Researcher: The target is a META domain-containing protein from an Actinomycetes bacterium.

Target sequence: MRACRLPLHLVAAAALALPLTACGGGPSGGGPGATALTAGPWQAASVRWDGADRPVIEGTVLTLRFDAGGQASGSGGCNTFGGPYALDGGQLRIGPLAATLRACAGPAGANEQEAGYFAALGSVRGLRLAGGLLTLLDARGRTAVTLRRGRLAPIG

Starting minibinder: DDYAEFVLRQLRRFLRKMSRPEARAFLRSMRQKLEAMRRSDDDGPRYFRFRFRNGDSEFQLFFSLNKRDADRMLRALERLYRELQ

A model of the two together, with the target as the first chain:
Amino acid sequence: MRACRLPLHLVAAAALALPLTACGGGPSGGGPGATALTAGPWQAASVRWDGADRPVIEGTVLTLRFDAGGQASGSGGCNTFGGPYALDGGQLRIGPLAATLRACAGPAGANEQEAGYFAALGSVRGLRLAGGLLTLLDARGRTAVTLRRGRLAPIG
Amino acid sequence: DDYAEFVLRQLRRFLRKMSRPEARAFLRSMRQKLEAMRRSDDDGPRYFRFRFRNGDSEFQLFFSLNKRDADRMLRALERLYRELQ
């Protein structure tokens, strides 16, 4: 809809990759699921890292959002990240992503979880949407991240 | 289809915002990692992570690439490196 031009100064807080949101190019937004994917923020319930599916640590919040202009963004608990995505025929590609680099003060394991989350996002090649649950899949079809809608809000 | 082309487009934009010495160092590091991936017998995707400093701030850039894209990526990086001379 709008020509997604962002102010050049947003670079400092959200990572330099966000200025890539000059919307000329079609993000691959077509197909069934694109609307559901972009409809709301997602909050991770589990992430596969260090060889296992792990629930998100109590006291941390991992988020992900896909805008209609082809940008993904969110938080790994301590750091925010952003960068491009494309969805084409059920294939989802995310990145390159840029993130700030702050150490988490806590809880225990939060830094490792964040690193795992970012690695899991980089591995994503597909998705499955069912019943308000978004499952991001790696190239072999394994679950990389499982997410729920972050909040149900009336949409005008 | 083409995750490598997608990544290349985004990297070009990112590199133009760096100083030339930083951009050249990044490209050398990426070349080394791509050459190592090409020599590997593992055809699986490889995860790349790069750290940068910007004044007092640090940030990271991350993505993944398949081995089958390594030769094309290496040629593209050589071209970008020459553009920075």
């Amino acid at each position: 809809m709008r020509a997604c031009r962002l102010p050049l100064h947003l670079v400092a807080a959200a990572a330099l990759a966000l200025p890539l949101t000059a919307c000329g190019g079609g993000p691959s937004g077509g197909g069934p699921g694109a609307t559901a994917l972009t409809a709301g923020p997602w909050q991770a319930a589990s992430v596969r890292w260090d060889g296992a599916d792990r629930p998100v640590i109590e006291g941390t919040v991992l988020t992900l959002r896909f805008d209609a202009g082809g940008q993904a963004s969110g938080s790994g608990g301590c750091n925010t990240f952003g960068g491009p995505y494309a969805l084409d025929g059920g294939q989802l590609r995310i990145g390159p992503l840029a993130a700030t680099l702050r150490a988490c003060a806590g809880p225990a394991g939060a830094n490792e979880q964040e690193a795992g989350y970012f690695a899991a996002l980089g591995s994503v090649r597909g998705l499955r949407l069912a019943g308000g649950l978004l499952t991001l899949l790696d190239a072999r079809g394994r679950t990389a991240v499982t997410l729920r809608r972050g909040r149900l809000a009336p949409i005008g | 289809d083409d995750y490598a082309e997608f990544v290349l487009r985004q990297l070009r934009r990112f590199l133009r915002k760096m100083s030339r010495p930083e951009a050249r160092a990044f490209l050398r590091s990426m070349r080394q990692k791509l050459e190592a991936m090409r020599r590997s017998d593992d055809d699986g995707p490889r995860y790349f992570r790069f750290r940068f400093r910007n004044g007092d701030s640090e940030f990271q850039l991350f993505f993944s690439l398949n081995k089958r894209d390594a030769d094309r990526m290496l040629r593209a990086l050589e071209r970008l490196y020459r553009e920075l001379q």

Modeller: All structures and outcomes here are computed predictions, with nothing measured in a lab.

Researcher: How does the binder replacement Q10N change binding?

Modeller: It boosts predicted binding and becomes the incumbent, the design to beat. In helix 1, Gln10 touches target Leu20, Pro84 and Pro96, while Asn10 keeps only the prolines. The shorter amide may fit them more neatly.

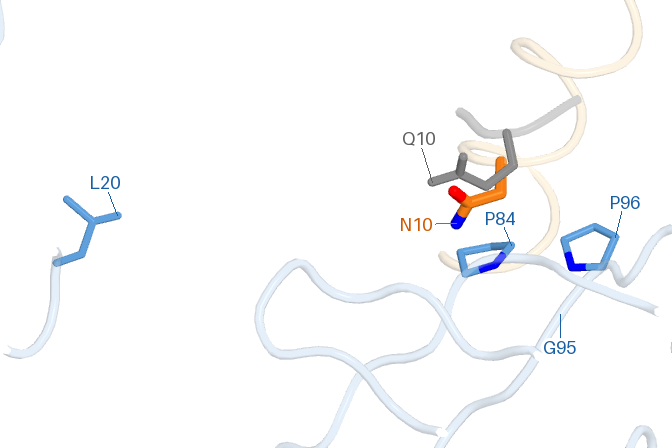
Q10N near target Leu20, Pro84 and Pro96, with the old side chain gray, the new orange and target residues blue. In every panel, a dashed line is a polar contact in that particular model; the text follows the consensus of the predictions, so the two can differ.

Researcher: Should F6L with F52N be avoided?

Modeller: Yes, predicted binding drops sharply, so the incumbent stays. Phe6 in helix 1 covered target Pro84, Tyr85, Ala86, Arg93 and Ile94, and Phe52 in strand 1 met target Ala98. The variant cannot be placed reliably. Lost nonpolar surface may matter, but neither replacement is isolated.

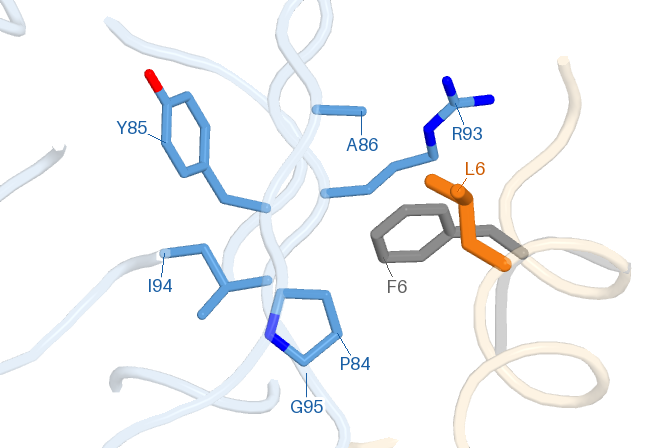
F6L, overlaid on the earlier pose, near target Pro84, Tyr85 and Arg93.

Researcher: Summarise the consequence of F6H, V7G and Y47R together.

Modeller: Greatly reduced predicted binding, so none is kept. Beyond Phe6's contacts, Val7 grazed target Pro96, and Tyr47 in strand 1 lay against target Phe118 and Ala119. No dependable pose emerges. Glycine may loosen helix 1, and arginine may suit that nonpolar patch poorly.

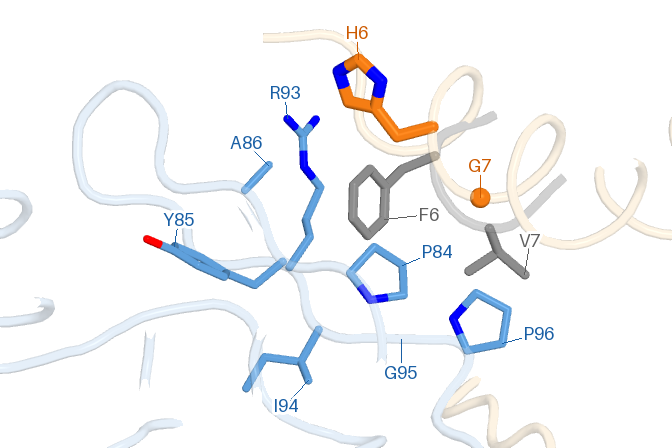
F6H and V7G, overlaid on the earlier pose, near target Pro84, Tyr85 and Pro96.

Researcher: With Q60L and S64V, would the binder hold on more firmly?

Modeller: Yes, more firmly in the prediction, and both strand 2 replacements are kept. Leu60 retains the backbone hydrogen bond to target Ala99 and contact with Leu101, losing those with Thr100 and Phe118. Val64 adds target Ser123 to the existing Gly122 and Arg125 contacts. Valine's preference for strands or leucine's nonpolar fit could explain the gain.

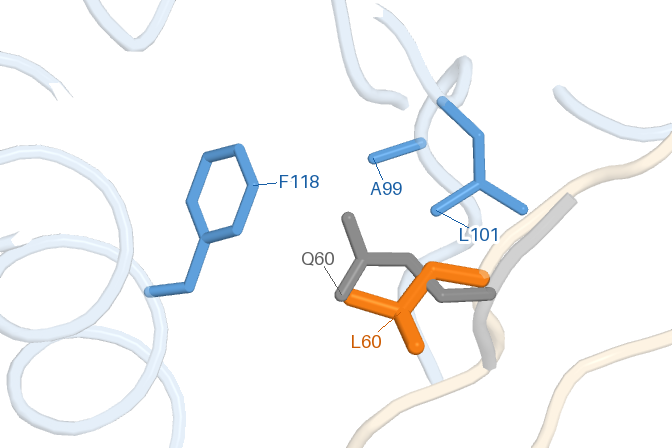
Q60L, with the old binder overlaid on the new pose, near target Ala99, Leu101 and Phe118.

Researcher: Briefly, what do L11Y and L61A do?

Modeller: They severely erode predicted binding and are discarded. Position 11 in helix 1 touches target Pro96 either way. In strand 2, Ala61 loses leucine's contact with that proline and only brushes target Leu97 and Ala98. That may leave a cavity, though the bulkier tyrosine could contribute.

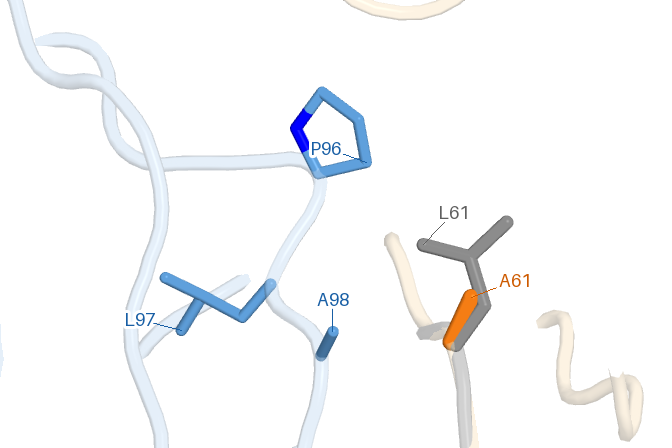
L61A near target Pro96, Leu97 and Ala98.

Researcher: Should F63N be avoided?

Modeller: Yes, modelled binding falls steeply, and the incumbent stands. Phe63 in strand 2 rested on target Pro96, whereas the variant has no convincing docked position. Aromatic rings pair well with proline, and a small polar amide probably cannot substitute.

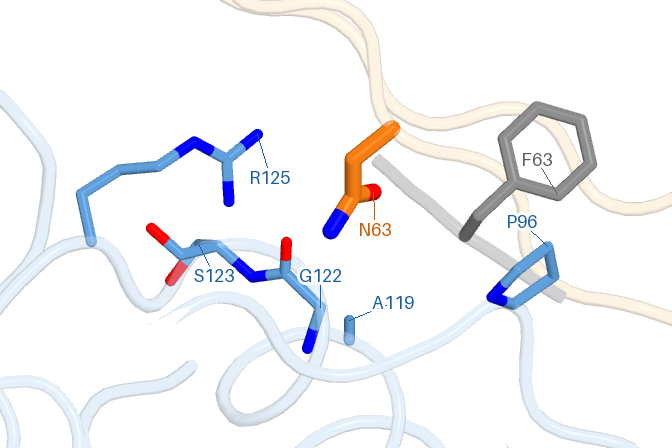
F63N near target Pro96, Gly122 and Arg125.

Researcher: What is the consequence of D69E?

Modeller: Enhanced predicted binding, giving a new incumbent. Asp69 in helix 3 had no lasting target contact, while Glu69 forms a salt bridge with target Arg125. The extra methylene probably brings the charge within reach.

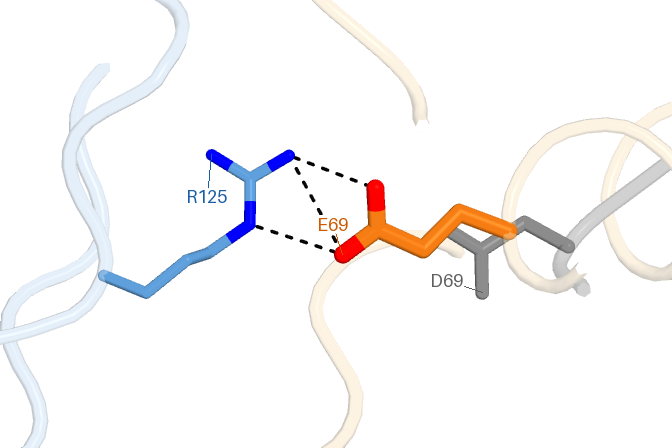
D69E near target Arg125.

Researcher: Would L15V tighten the hold?

Modeller: No, the predicted hold is about as firm as before, so Leu15 stays. Neither side chain at this helix 1 position steadily engages the target.

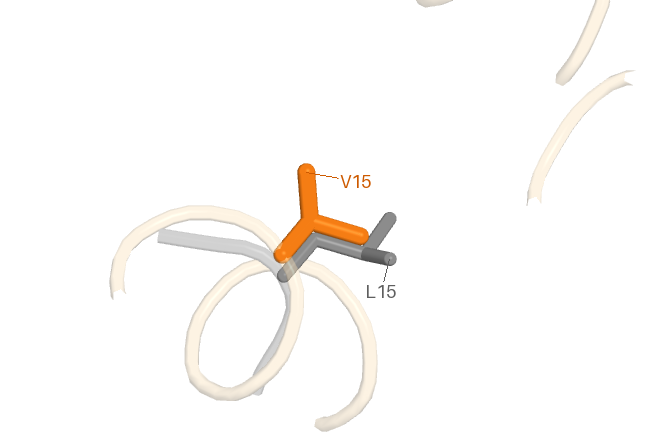
L15V, with no target residue close enough to draw.

Researcher: How does F62I change binding?

Modeller: It erodes predicted binding and is dropped. Ile62 in strand 2 keeps the backbone hydrogen bond to target Leu97 and still touches Phe118, but loses phenylalanine's packing against Leu97. The pose shifts, and binder Arg51 leaves target Leu101. The larger ring seems better at spanning Leu97 and Phe118.

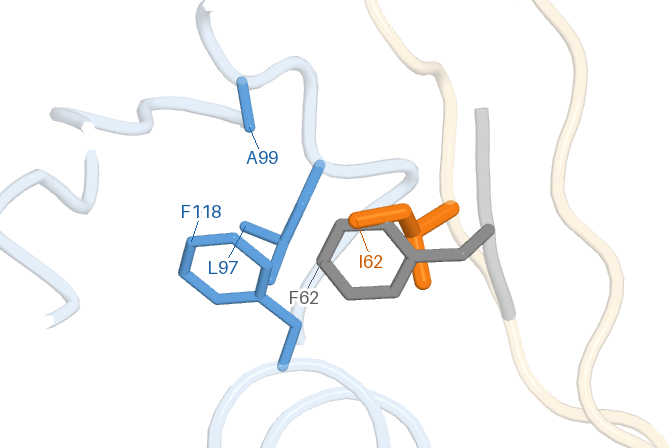
F62I near target Leu97, Ala99 and Phe118.

Researcher: Should F59G be avoided?

Modeller: Not necessarily; it is predicted to be neutral, and the incumbent remains. Phe59 in strand 2 lies against target Ala99 and Thr100, while glycine only skims Ala99 and Leu101. This ring apparently adds little.

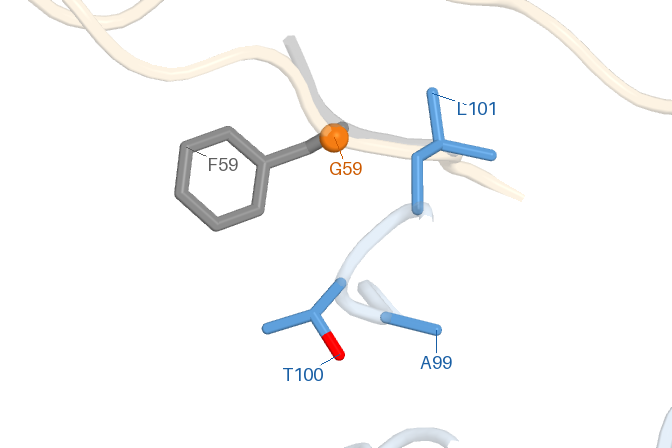
F59G near target Ala99, Thr100 and Leu101.

Researcher: Summarise the effect of Y3F.

Modeller: Essentially unaltered predicted binding, so Tyr3 stays in helix 1. Both rings contact target Arg93 and Arg125. Removing the hydroxyl costs a hydrogen bond to the backbone of target Ile94, which appears dispensable.

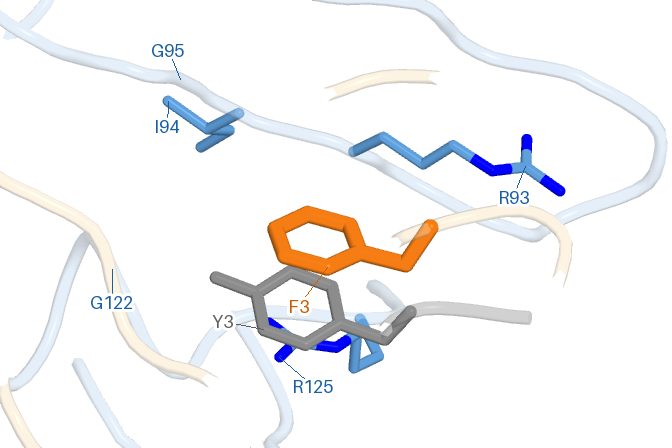
Y3F near target Arg93, Ile94 and Arg125.

Researcher: Would F59I with E69Y grip more firmly?

Modeller: No, less firmly by prediction, and neither is kept. Ile59 makes only glancing contacts, Tyr69 loses the salt bridge to target Arg125, and the binder shifts. Since position 59 tolerated glycine, the lost charge is the likelier cause, though this round doesn't isolate it.

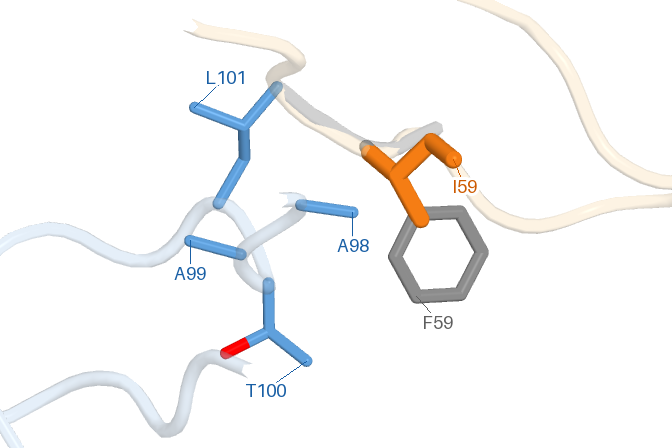
F59I near target Ala98, Ala99, Thr100 and Leu101.

Researcher: What do D2S, F6K and Y47F do together?

Modeller: They boost predicted binding and join the incumbent. Ser2, in a loop, loses aspartate's faint contact with target Arg93. Lys6 merely grazes the area around target Pro84 that Phe6 covered, and Phe47 keeps target Phe118 and Ala119. The pose shifts: binder Tyr3 moves its hydrogen bond from target Ile94 to Gly95, and binder Val7 settles against target Pro96. This reseating may help, but no single replacement earns the credit.

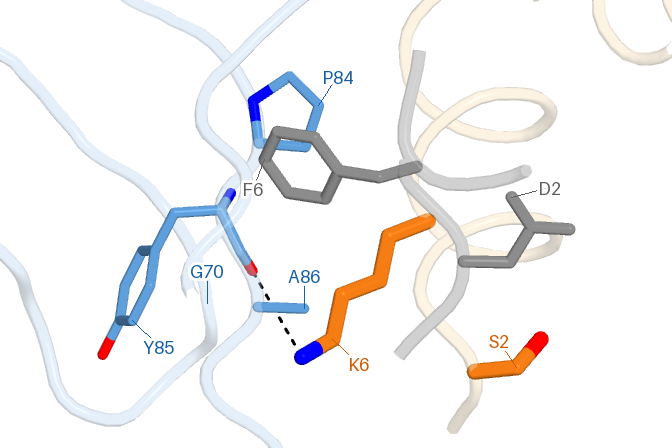
F6K and D2S, with the old binder overlaid on the new pose, near target Gly70, Pro84, Tyr85 and Ala86.

Researcher: Is E22D one to avoid?

Modeller: Not necessarily; its computed effect is neutral, and Glu22 stays. Neither acid makes a persistent target contact from this spot in helix 2.

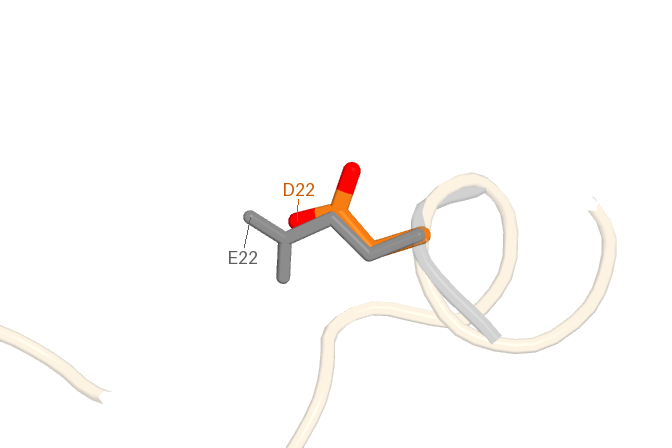
E22D, with no target residue near enough to show.

Researcher: Summarise the effect of L60P, L61F and E69F.

Modeller: Greatly reduced predicted binding, so the incumbent stays. Leu60 paired with target Ala99, Leu61 touched target Pro96 and Ala98, and Glu69 bridged target Arg93 and Arg125. The variant has no trustworthy pose. Proline lacks the backbone hydrogen used in strand pairing, Phe61 may crowd its site, and Phe69 has no charge; any could contribute.

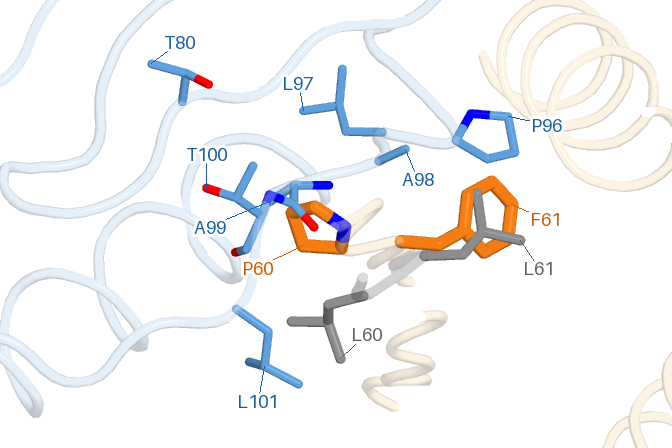
L60P and L61F, overlaid on the earlier pose, near target Pro96, Ala98, Ala99 and Leu101.

Researcher: Which design comes out best?

Modeller: The one carrying D2S, F6K, Q10N, Y47F, Q60L, S64V and D69E. It has a confidently modelled interface and is predicted to bind far better than the start.

Final sequence: DSYAEKVLRNLRRFLRKMSRPEARAFLRSMRQKLEAMRRSDDDGPRFFRFRFRNGDSEFLLFFVLNKREADRMLRALERLYRELQ

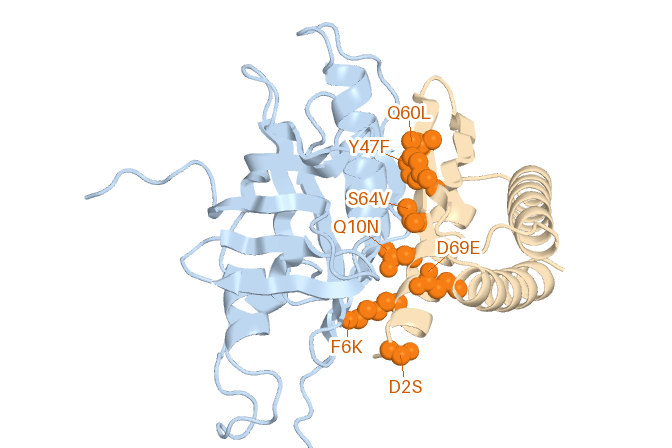
The final complex, with the target pale blue, the binder pale orange and side chains that differ from the start as orange spheres.

Researcher: What does this target want from a binder?

Modeller: The predictions favor a strand whose positions 58, 60 and 62 pair with the backbone of target Leu101, Ala99 and Leu97. Around it they favor nonpolar side chains: binder Leu61 and Phe63 against target Pro96, Phe62 across target Leu97 and Phe118, and an aromatic at 47 beside target Phe118 and Ala119. Binder Leu60 and Val64 are favored as a pair, as are a short amide at 10 and a glutamate at 69 reaching target Arg93 and Arg125.

They argue against shrinking binder Phe62 or Phe63 and, less certainly because those rounds combined replacements, against proline at 60, resizing Leu61 or removing the charge at 69. Binder positions 15, 22 and 59 and the Tyr3 hydroxyl appear to matter little, and position 6 need not be aromatic.